Tuning a nanobody against a bacterial DinB-like protein

A surface that mixes aromatic rings with acidic and basic side chains poses an awkward problem: a binder must cover the greasy parts while finding partners for the charges it screens from water. The site on this bacterial DinB-like domain-containing protein, formed mostly by helices and loops, was such a surface.

Target sequence: MPRPVAAEYAPYYGRYIDKVPDGDLLRTLEDQGRETQAVLAGLSEAKALHRYAPGTWSVKEVIGHVTDTERVFSYRALRFARGDAIALPGFDENAWVPAGSFDARSLKDLAAELDVVRRATIALFRGLDAAALARRGTASDNAVSVRAIAWIIAGHERHHVALLHERYKV

Starting nanobody: QLQLVESGGGLVQAGGSLRLSCTASGSSYDMGWFRQGPGKEREFVAVIEREDGTTYYVDSVKGRFTISRDNAKNTLYLQMNSLKSEDTAVYYCAAISSDGLLFANYWGKGTRVTVSS

The two are predicted to dock like this:
Amino acid sequence: MPRPVAAEYAPYYGRYIDKVPDGDLLRTLEDQGRETQAVLAGLSEAKALHRYAPGTWSVKEVIGHVTDTERVFSYRALRFARGDAIALPGFDENAWVPAGSFDARSLKDLAAELDVVRRATIALFRGLDAAALARRGTASDNAVSVRAIAWIIAGHERHHVALLHERYKV
Amino acid sequence: QLQLVESGGGLVQAGGSLRLSCTASGSSYDMGWFRQGPGKEREFVAVIEREDGTTYYVDSVKGRFTISRDNAKNTLYLQMNSLKSEDTAVYYCAAISSDGLLFANYWGKGTRVTVSS
Repeated sequence: MPRPVAAEYAPYYGRYIDKVPDGDLLRTLEDQGRETQAVLAGLSEAKALHRYAPGTWSVKEVIGHVTDTERVFSYRALRFARGDAIALPGFDENAWVPAGSFDARSLKDLAAELDVVRRATIALFRGLDAAALARRGTASDNAVSVRAIAWIIAGHERHHVALLHERYKV
Repeated sequence: QLQLVESGGGLVQAGGSLRLSCTASGSSYDMGWFRQGPGKEREFVAVIEREDGTTYYVDSVKGRFTISRDNAKNTLYLQMNSLKSEDTAVYYCAAISSDGLLFANYWGKGTRVTVSS
């Protein structure tokens, strides 16, 4: 699955897509999934509850957010790939993360959920032909192709994993 | 609760410069600038990330515009250089989520920039 051209997505999403290396995106999602799981496997529960400053998310909350976002974007990809062009709503992660109660779950459980979601994401995109990948829709008032959604999922995870390394010292 | 107040707009000749300001009380979001030209939809201009100050720009403004943040003053800036007529718009500061633009009540009222030839 090649990199989307700029016309396939609202310019705002370039902040995520530009973080993703060139290459086959499905392989990138597989490799990223393994790398993220390796990072999480090395963390104690105490470290998983770490916040690098007052008012920031815990590591658990970051992972819960990555998983929620992947589900939302995969749902958008499914609808648009099926030719359903009804405009879809956005979401506010600062409302969703507290509502998710992620600190009350073990890191092992959160990591297992992300792994299942990632495998579902890969299965969805692997099942799409070129015509489906080129289809477009509107979500959160932003135009986006099905292919671009896959690249956004990868870039959004890369953004947050980089944050874990740089700010959380993970 | 989040209040965003833009200032610094005005009339400027092509090739000139302006600096926009936005005061934002205690934001826990990434912050950015959007603009809406006459008869056009609102478009993304630039974002600065809360955590590390990383910036991202739409291609049409790269090298000409600089977004910055003064955390001590709770103020977001947009330095606009080498202005062109196509930069004429109402400029909005906004709180930005992973999904893009937040709800309308996380916007400022906008500041008008007019670039004359």

All structures and outcomes here were computed, so gains and losses refer to predictions and not to measured affinities. Numbering runs sequentially along each chain, without an antibody scheme. Each round made replacements in the baseline, the best nanobody up to that point.

1. The nanobody received Tyr29 to Trp, Glu49 to Ile and Asp52 to Thr. On the target, Tyr29 had hydrogen-bonded to Asp92, Glu49 had formed a salt bridge with Arg15, and Asp52 had sat near Glu166. The result was a large predicted loss. The variant could not be placed reliably, so the missing charge at position 49 was only one possible cause.

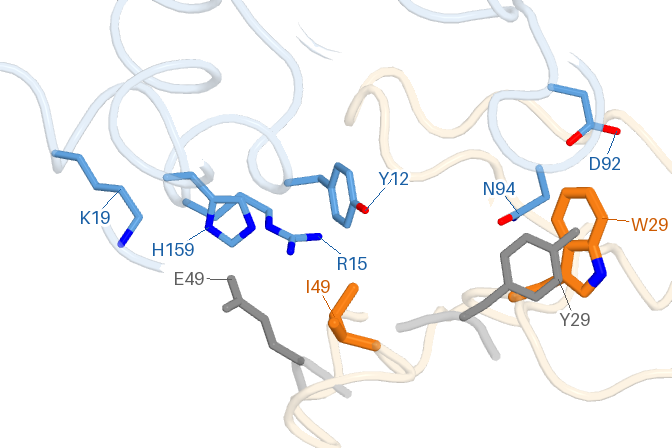
Tyr29 to Trp and Glu49 to Ile, with old side chains gray, new ones orange, and target residues including Arg15, Asp92 and Asn94 blue. Each close-up shows one of several predicted models, with close polar atoms joined by dashes; the text follows the consensus of the predictions, so the two can differ.

2. Tyr29 to His came with Val47 to Trp, Gly100 to Met and Leu102 to Arg. Tyr29 had contacted target Asp92 and Asn94, Val47 had rested on Arg15, and the other two had grazed Tyr12 and Asp92, respectively. Computed binding went down sharply. No dependable pose emerged, and contacts could not explain the result.

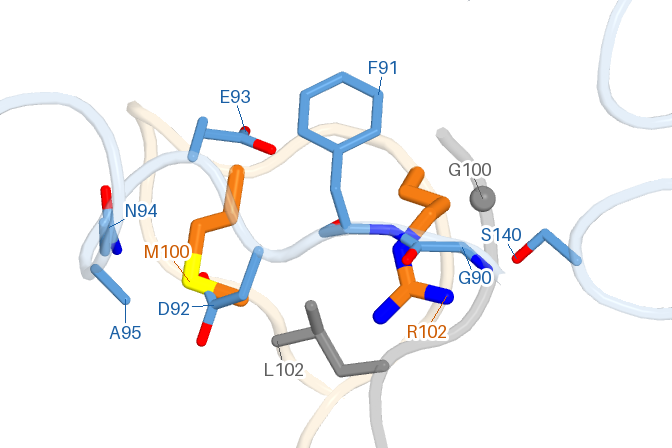
Leu102 to Arg and Gly100 to Met, overlaid near target Phe91, Asp92 and Glu93.

3. Asp52 to Gly removed the binder carboxylate beside target Glu166. This gave a predicted gain and became the baseline. Glycine made no lasting contact, but binder Arg50 gained a salt bridge to target Glu93. Reduced repulsion or a more flexible backbone may have helped in this particular background.

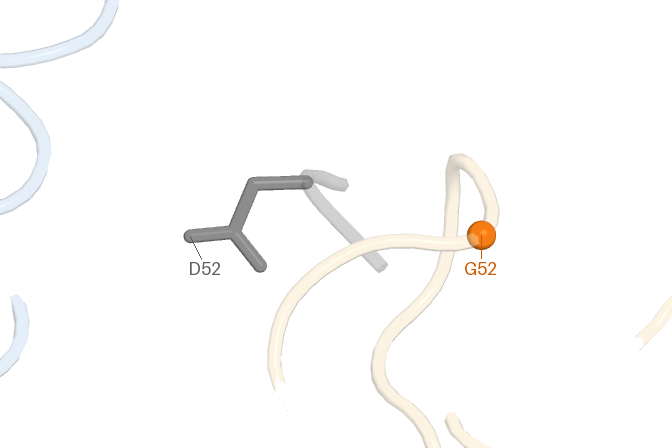
Asp52 to Gly, with no target residue near enough to draw.

4. This round combined Tyr29 to Gln, Glu51 to Asn, Ser97 to Gly and Phe103 to Pro. Tyr29 had bonded to target Asp92 and Glu51 had leaned on target Tyr52, while the others made only glancing contacts. Computed binding went up, and all four were carried forward. Gln29 hydrogen-bonded to target Asn94, Asn51 met Leu163, and Pro103 settled against Asp92. Smaller side chains may have fitted more closely, though none could be credited alone.

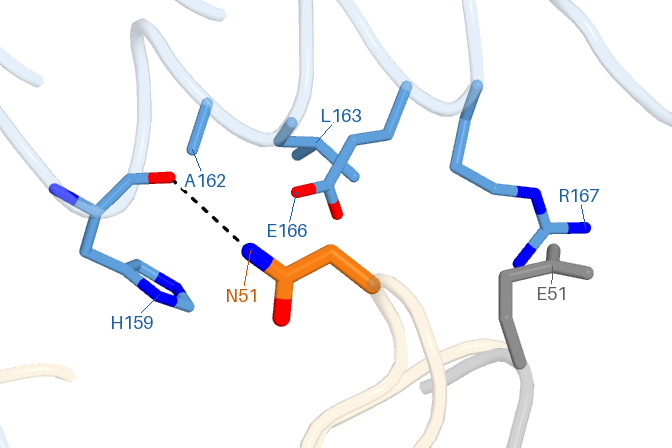
Glu51 to Asn near target Leu163, Glu166 and Arg167.

5. Ser28 to Thr, Gln29 to Tyr, Arg50 to Trp and Gly97 to Ser followed. On the target, Ser28 had touched Thr56, Gln29 had bonded to Asn94, Arg50 had contacted Leu163 and Arg167, and Gly97 had skimmed Glu93. The set was expected to reduce affinity greatly. Trp50 and Ser97 found partners, but positions 28 and 29 lost theirs, which may have outweighed the new contacts.

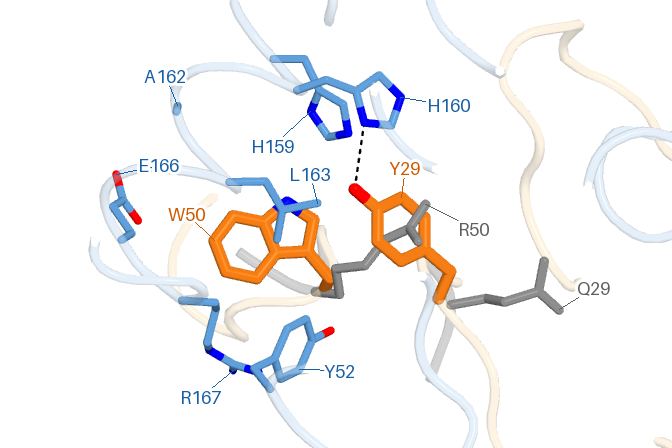
Arg50 to Trp and Gln29 to Tyr, with target Tyr52, Leu163 and Arg167.

6. Asp99 to Ser altered a binder residue that had paired with target Arg76, hydrogen-bonded to Tyr13 and lain against Phe73 and Phe91. Computed binding went down. Serine bonded to target Glu93 instead and the pose shifted, suggesting that the carboxylate had helped hold the loop in place.

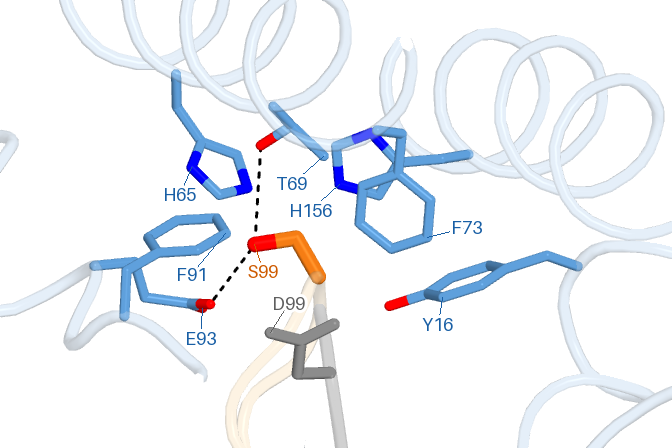
Asp99 to Ser among target Phe73, Phe91 and Glu93.

7. Arg50 to Tyr joined Gly97 to Arg and Leu102 to Val. Arg50 had engaged target Leu163 and Arg167, whereas the others had only brushed the surface around Glu93. A large predicted loss followed. Arg97 pressed against target Asp92 and Glu93, the nanobody moved, and its Val47 left target Arg15. Bulk at position 97 may have displaced the binder despite the complementary charge.

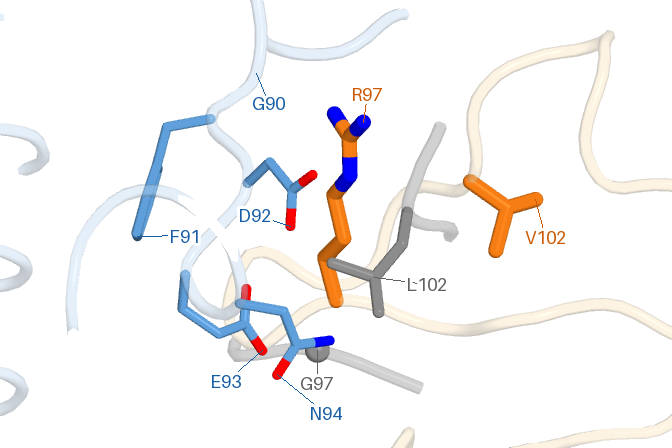
Gly97 to Arg and Leu102 to Val beside target Gly90 through Asn94.

8. The replacements were Gln29 to Tyr, Gly52 to Asp, Asp99 to Glu and Pro103 to Phe. Their old target partners included Asn94, Glu166 (faintly), Arg76 and Asp92, respectively. Together they were expected to reduce affinity. Glu99 kept the salt bridge but lacked the contacts with target Tyr13 and Phe73, and Tyr29 made no bond to Asn94. Charge alone may not have sufficed at position 99, although the other replacements clouded that inference.

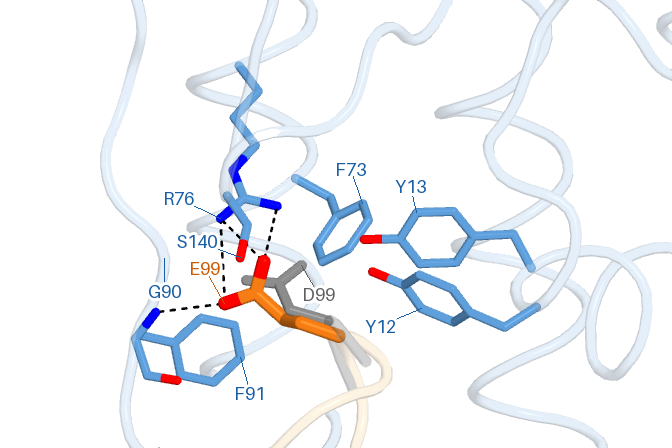
Asp99 to Glu with target Tyr13, Phe73, Arg76 and Phe91.

9. Gly52 to Asp was tried alone, where glycine had scarcely reached target Glu166. Computed binding stayed about level, and the baseline kept glycine. The two acids were neighbors again, so their repulsion was apparently too minor, or too dependent on context, to explain round 3 by itself.

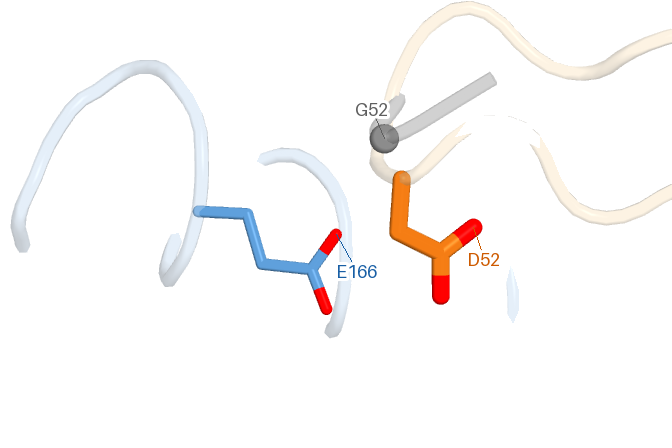
Gly52 to Asp beside target Glu166.

10. Ser28 to Thr added a methyl group to a residue resting on target Thr56. Predicted affinity was essentially unchanged, and serine stayed. Threonine hydrogen-bonded to the backbone of target Gly55, probably an even trade between similar side chains.

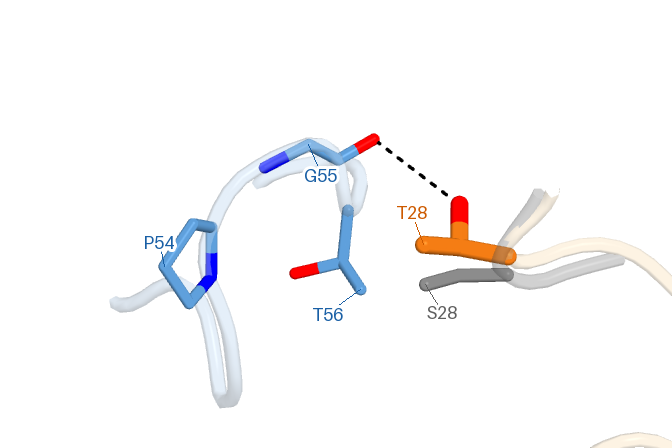
Ser28 to Thr near target Pro54, Gly55 and Thr56.

11. Asn51 to Lys lengthened a side chain that had lain against target Leu163. The outcome was a predicted loss, even though lysine reached target Ala162, Leu163 and Glu166. Those contacts did not explain it, but repulsion from nearby target Arg167 was a possibility.

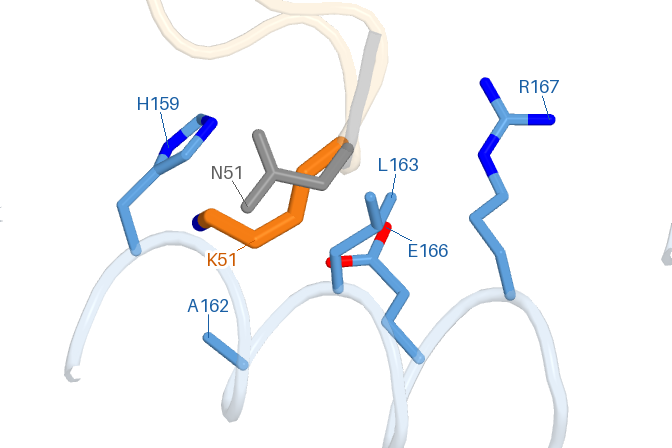
Asn51 to Lys with target Leu163, Glu166 and Arg167.

12. Asn51 to Glu, Thr54 to Ile and Tyr106 to Gln came together. Asn51 had touched target Leu163, Thr54 had grazed Lys19, and Tyr106 had covered Asp92 and Asn94. The combination was expected to enhance affinity and became the baseline. Glu51 hydrogen-bonded to target Tyr52 and lay against Arg167, while Ile54 and Gln106 made little or no contact. Binder Glu49 switched its salt bridging from target Arg15 and Lys19 to Arg167. Gathering acids around that arginine plausibly helped, though no replacement was isolated.

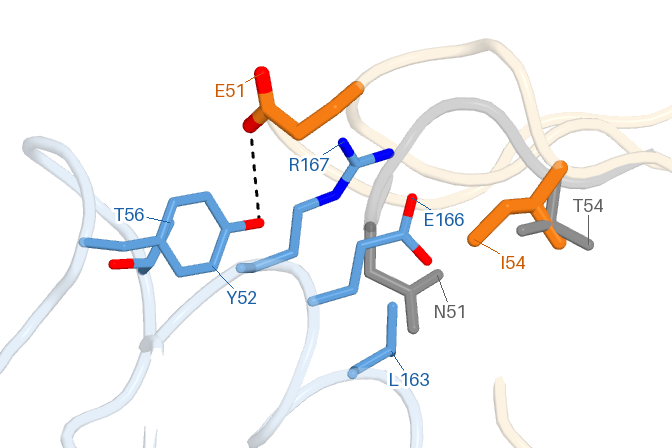
Asn51 to Glu and Thr54 to Ile near target Tyr52, Leu163 and Arg167.

13. Next came Gln29 to Tyr, Glu51 to Arg and Gly97 to Ser, at positions that had hydrogen-bonded to target Asn94, Tyr52 and Tyr12, respectively. Computed binding went down. Arg51 turned toward target Pro54 and Thr56, away from Arg167, and binder Ile96 lost its packing against target Tyr12. As with lysine, a positive charge at position 51 may have been unwelcome.

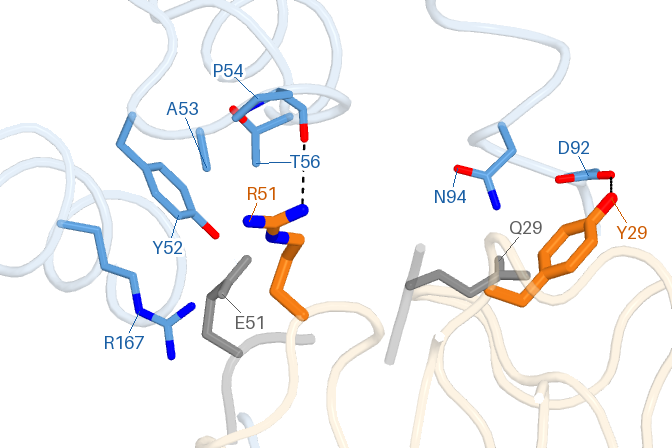
Glu51 to Arg and Gln29 to Tyr, with target Tyr52, Asn94 and Arg167.

14. Glu51 to Met and Ile54 to Gln accompanied Tyr56 to Glu and Pro103 to Phe. On the target, Glu51 had held Tyr52, Ile54 had brushed Leu163, Tyr56 had covered Gly14 and Arg15, and Pro103 had lain along Gly90 to Asp92. The predicted loss was large. Met51 and Phe103 made only faint contact, and Glu56 sat near target Asp18. Lost packing and charge repulsion probably both contributed.

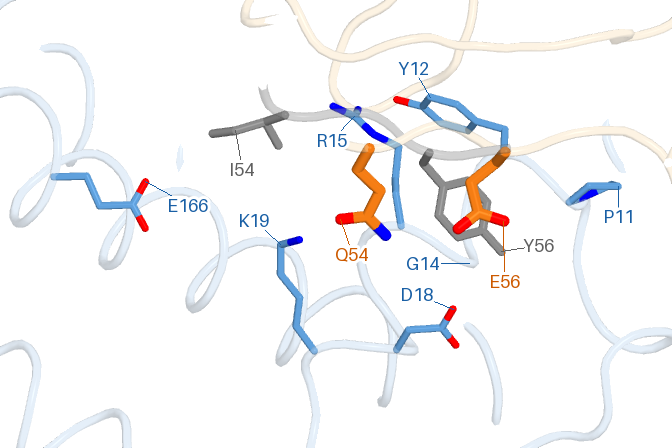
Tyr56 to Glu and Ile54 to Gln near target Arg15, Asp18 and Lys19.

15. Ile54 to Trp enlarged a residue at the fringe of target Leu163, Glu166 and Arg167. Computed binding hardly moved, so isoleucine remained. The indole spread across that helix, but binder Glu51 and Gly52 lost their hydrogen bonds to the target, perhaps cancelling the benefit.

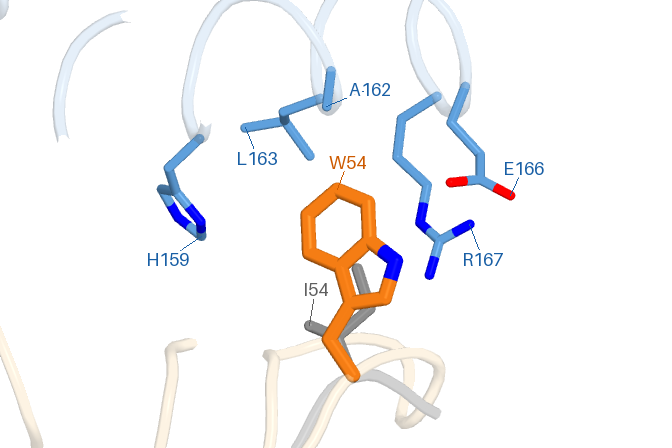
Ile54 to Trp with target His159, Ala162, Leu163 and Glu166.

16. The nanobody received Gln29 to Tyr, Arg50 to Tyr, Ile54 to Thr and Pro103 to Phe. Gln29 had bonded to target Asn94 and Pro103 had fitted against the same loop, while Arg50 and Ile54 made marginal contact. Computed binding went down steeply. Phe103 came away from the target, and binder Glu49 lost its bridge to target Arg167, suggesting disruption in separate parts of the site.

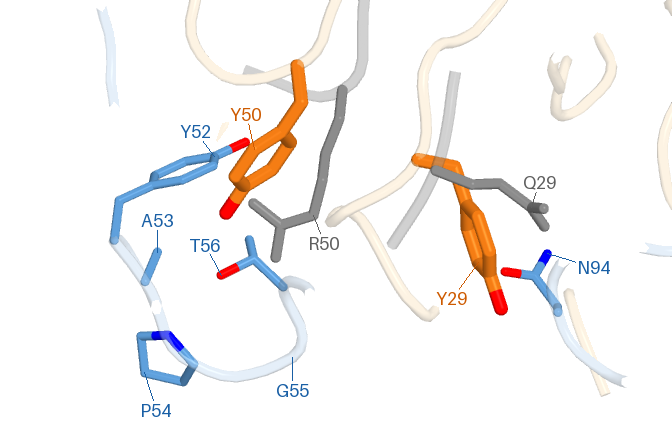
Arg50 to Tyr and Gln29 to Tyr, with target Tyr52, Pro54 and Asn94.

17. Gln29 to Tyr was combined with Arg50 to Gly and Pro103 to Gly. The old residues had met target Asn94, Tyr52 (lightly) and Gly90 to Asp92, respectively. This was expected to reduce affinity substantially. Tyr29 touched Asn94 without bonding, and neither glycine held a contact. Added flexibility may have loosened both binder loops.

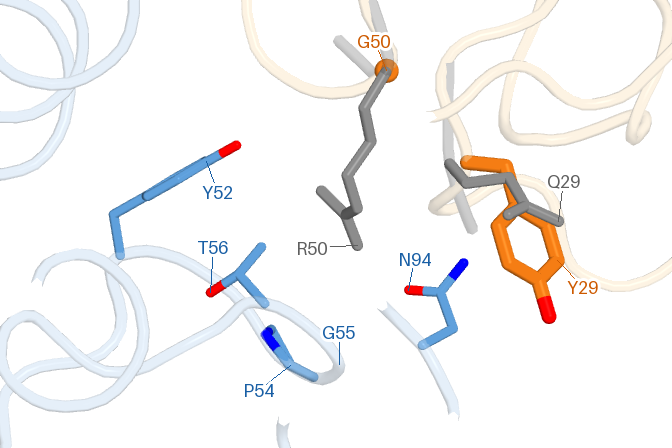
Gln29 to Tyr and Arg50 to Gly, with target Tyr52, Thr56 and Asn94.

The best design came from round 12 and represented a large predicted gain over the start. It carried Tyr29 to Gln, Asp52 to Gly, Thr54 to Ile, Ser97 to Gly, Phe103 to Pro and Tyr106 to Gln, with Glu51 restored.

Final nanobody: QLQLVESGGGLVQAGGSLRLSCTASGSSQDMGWFRQGPGKEREFVAVIEREGGITYYVDSVKGRFTISRDNAKNTLYLQMNSLKSEDTAVYYCAAIGSDGLLPANQWGKGTRVTVSS

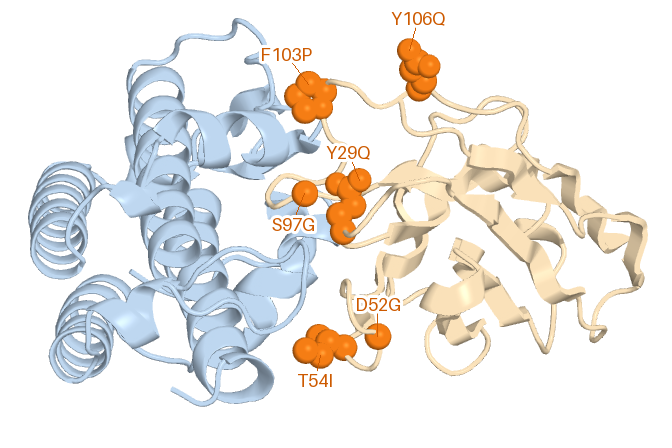
The final complex, with the target pale blue, the binder pale orange and side chains differing from the start as orange spheres.

The predictions favored a short acid at binder position 99, paired with target Arg76 among aromatic rings. Beside it, Ser98, never varied, hydrogen-bonded to target His65, Glu93 and His156. Binder Phe44, Val47, Tyr56 and Ile96 supplied aromatic and aliphatic cover for target Tyr12 and Arg15, while Asp30 paired with Arg15. The models also favored acids at binder positions 49 and 51 near target Arg167, along with Gln29, Gly97 and Pro103, although these preferences rested on combined replacements.

Binder positions 28, 52 and 54 tolerated some variation, depending on background. The predictions argued against removing the acid at 99 or putting a positive charge at 51 and, less firmly, against bulk at 97, aromatic rings at 29 and 103, and an acid at 56 facing target Asp18.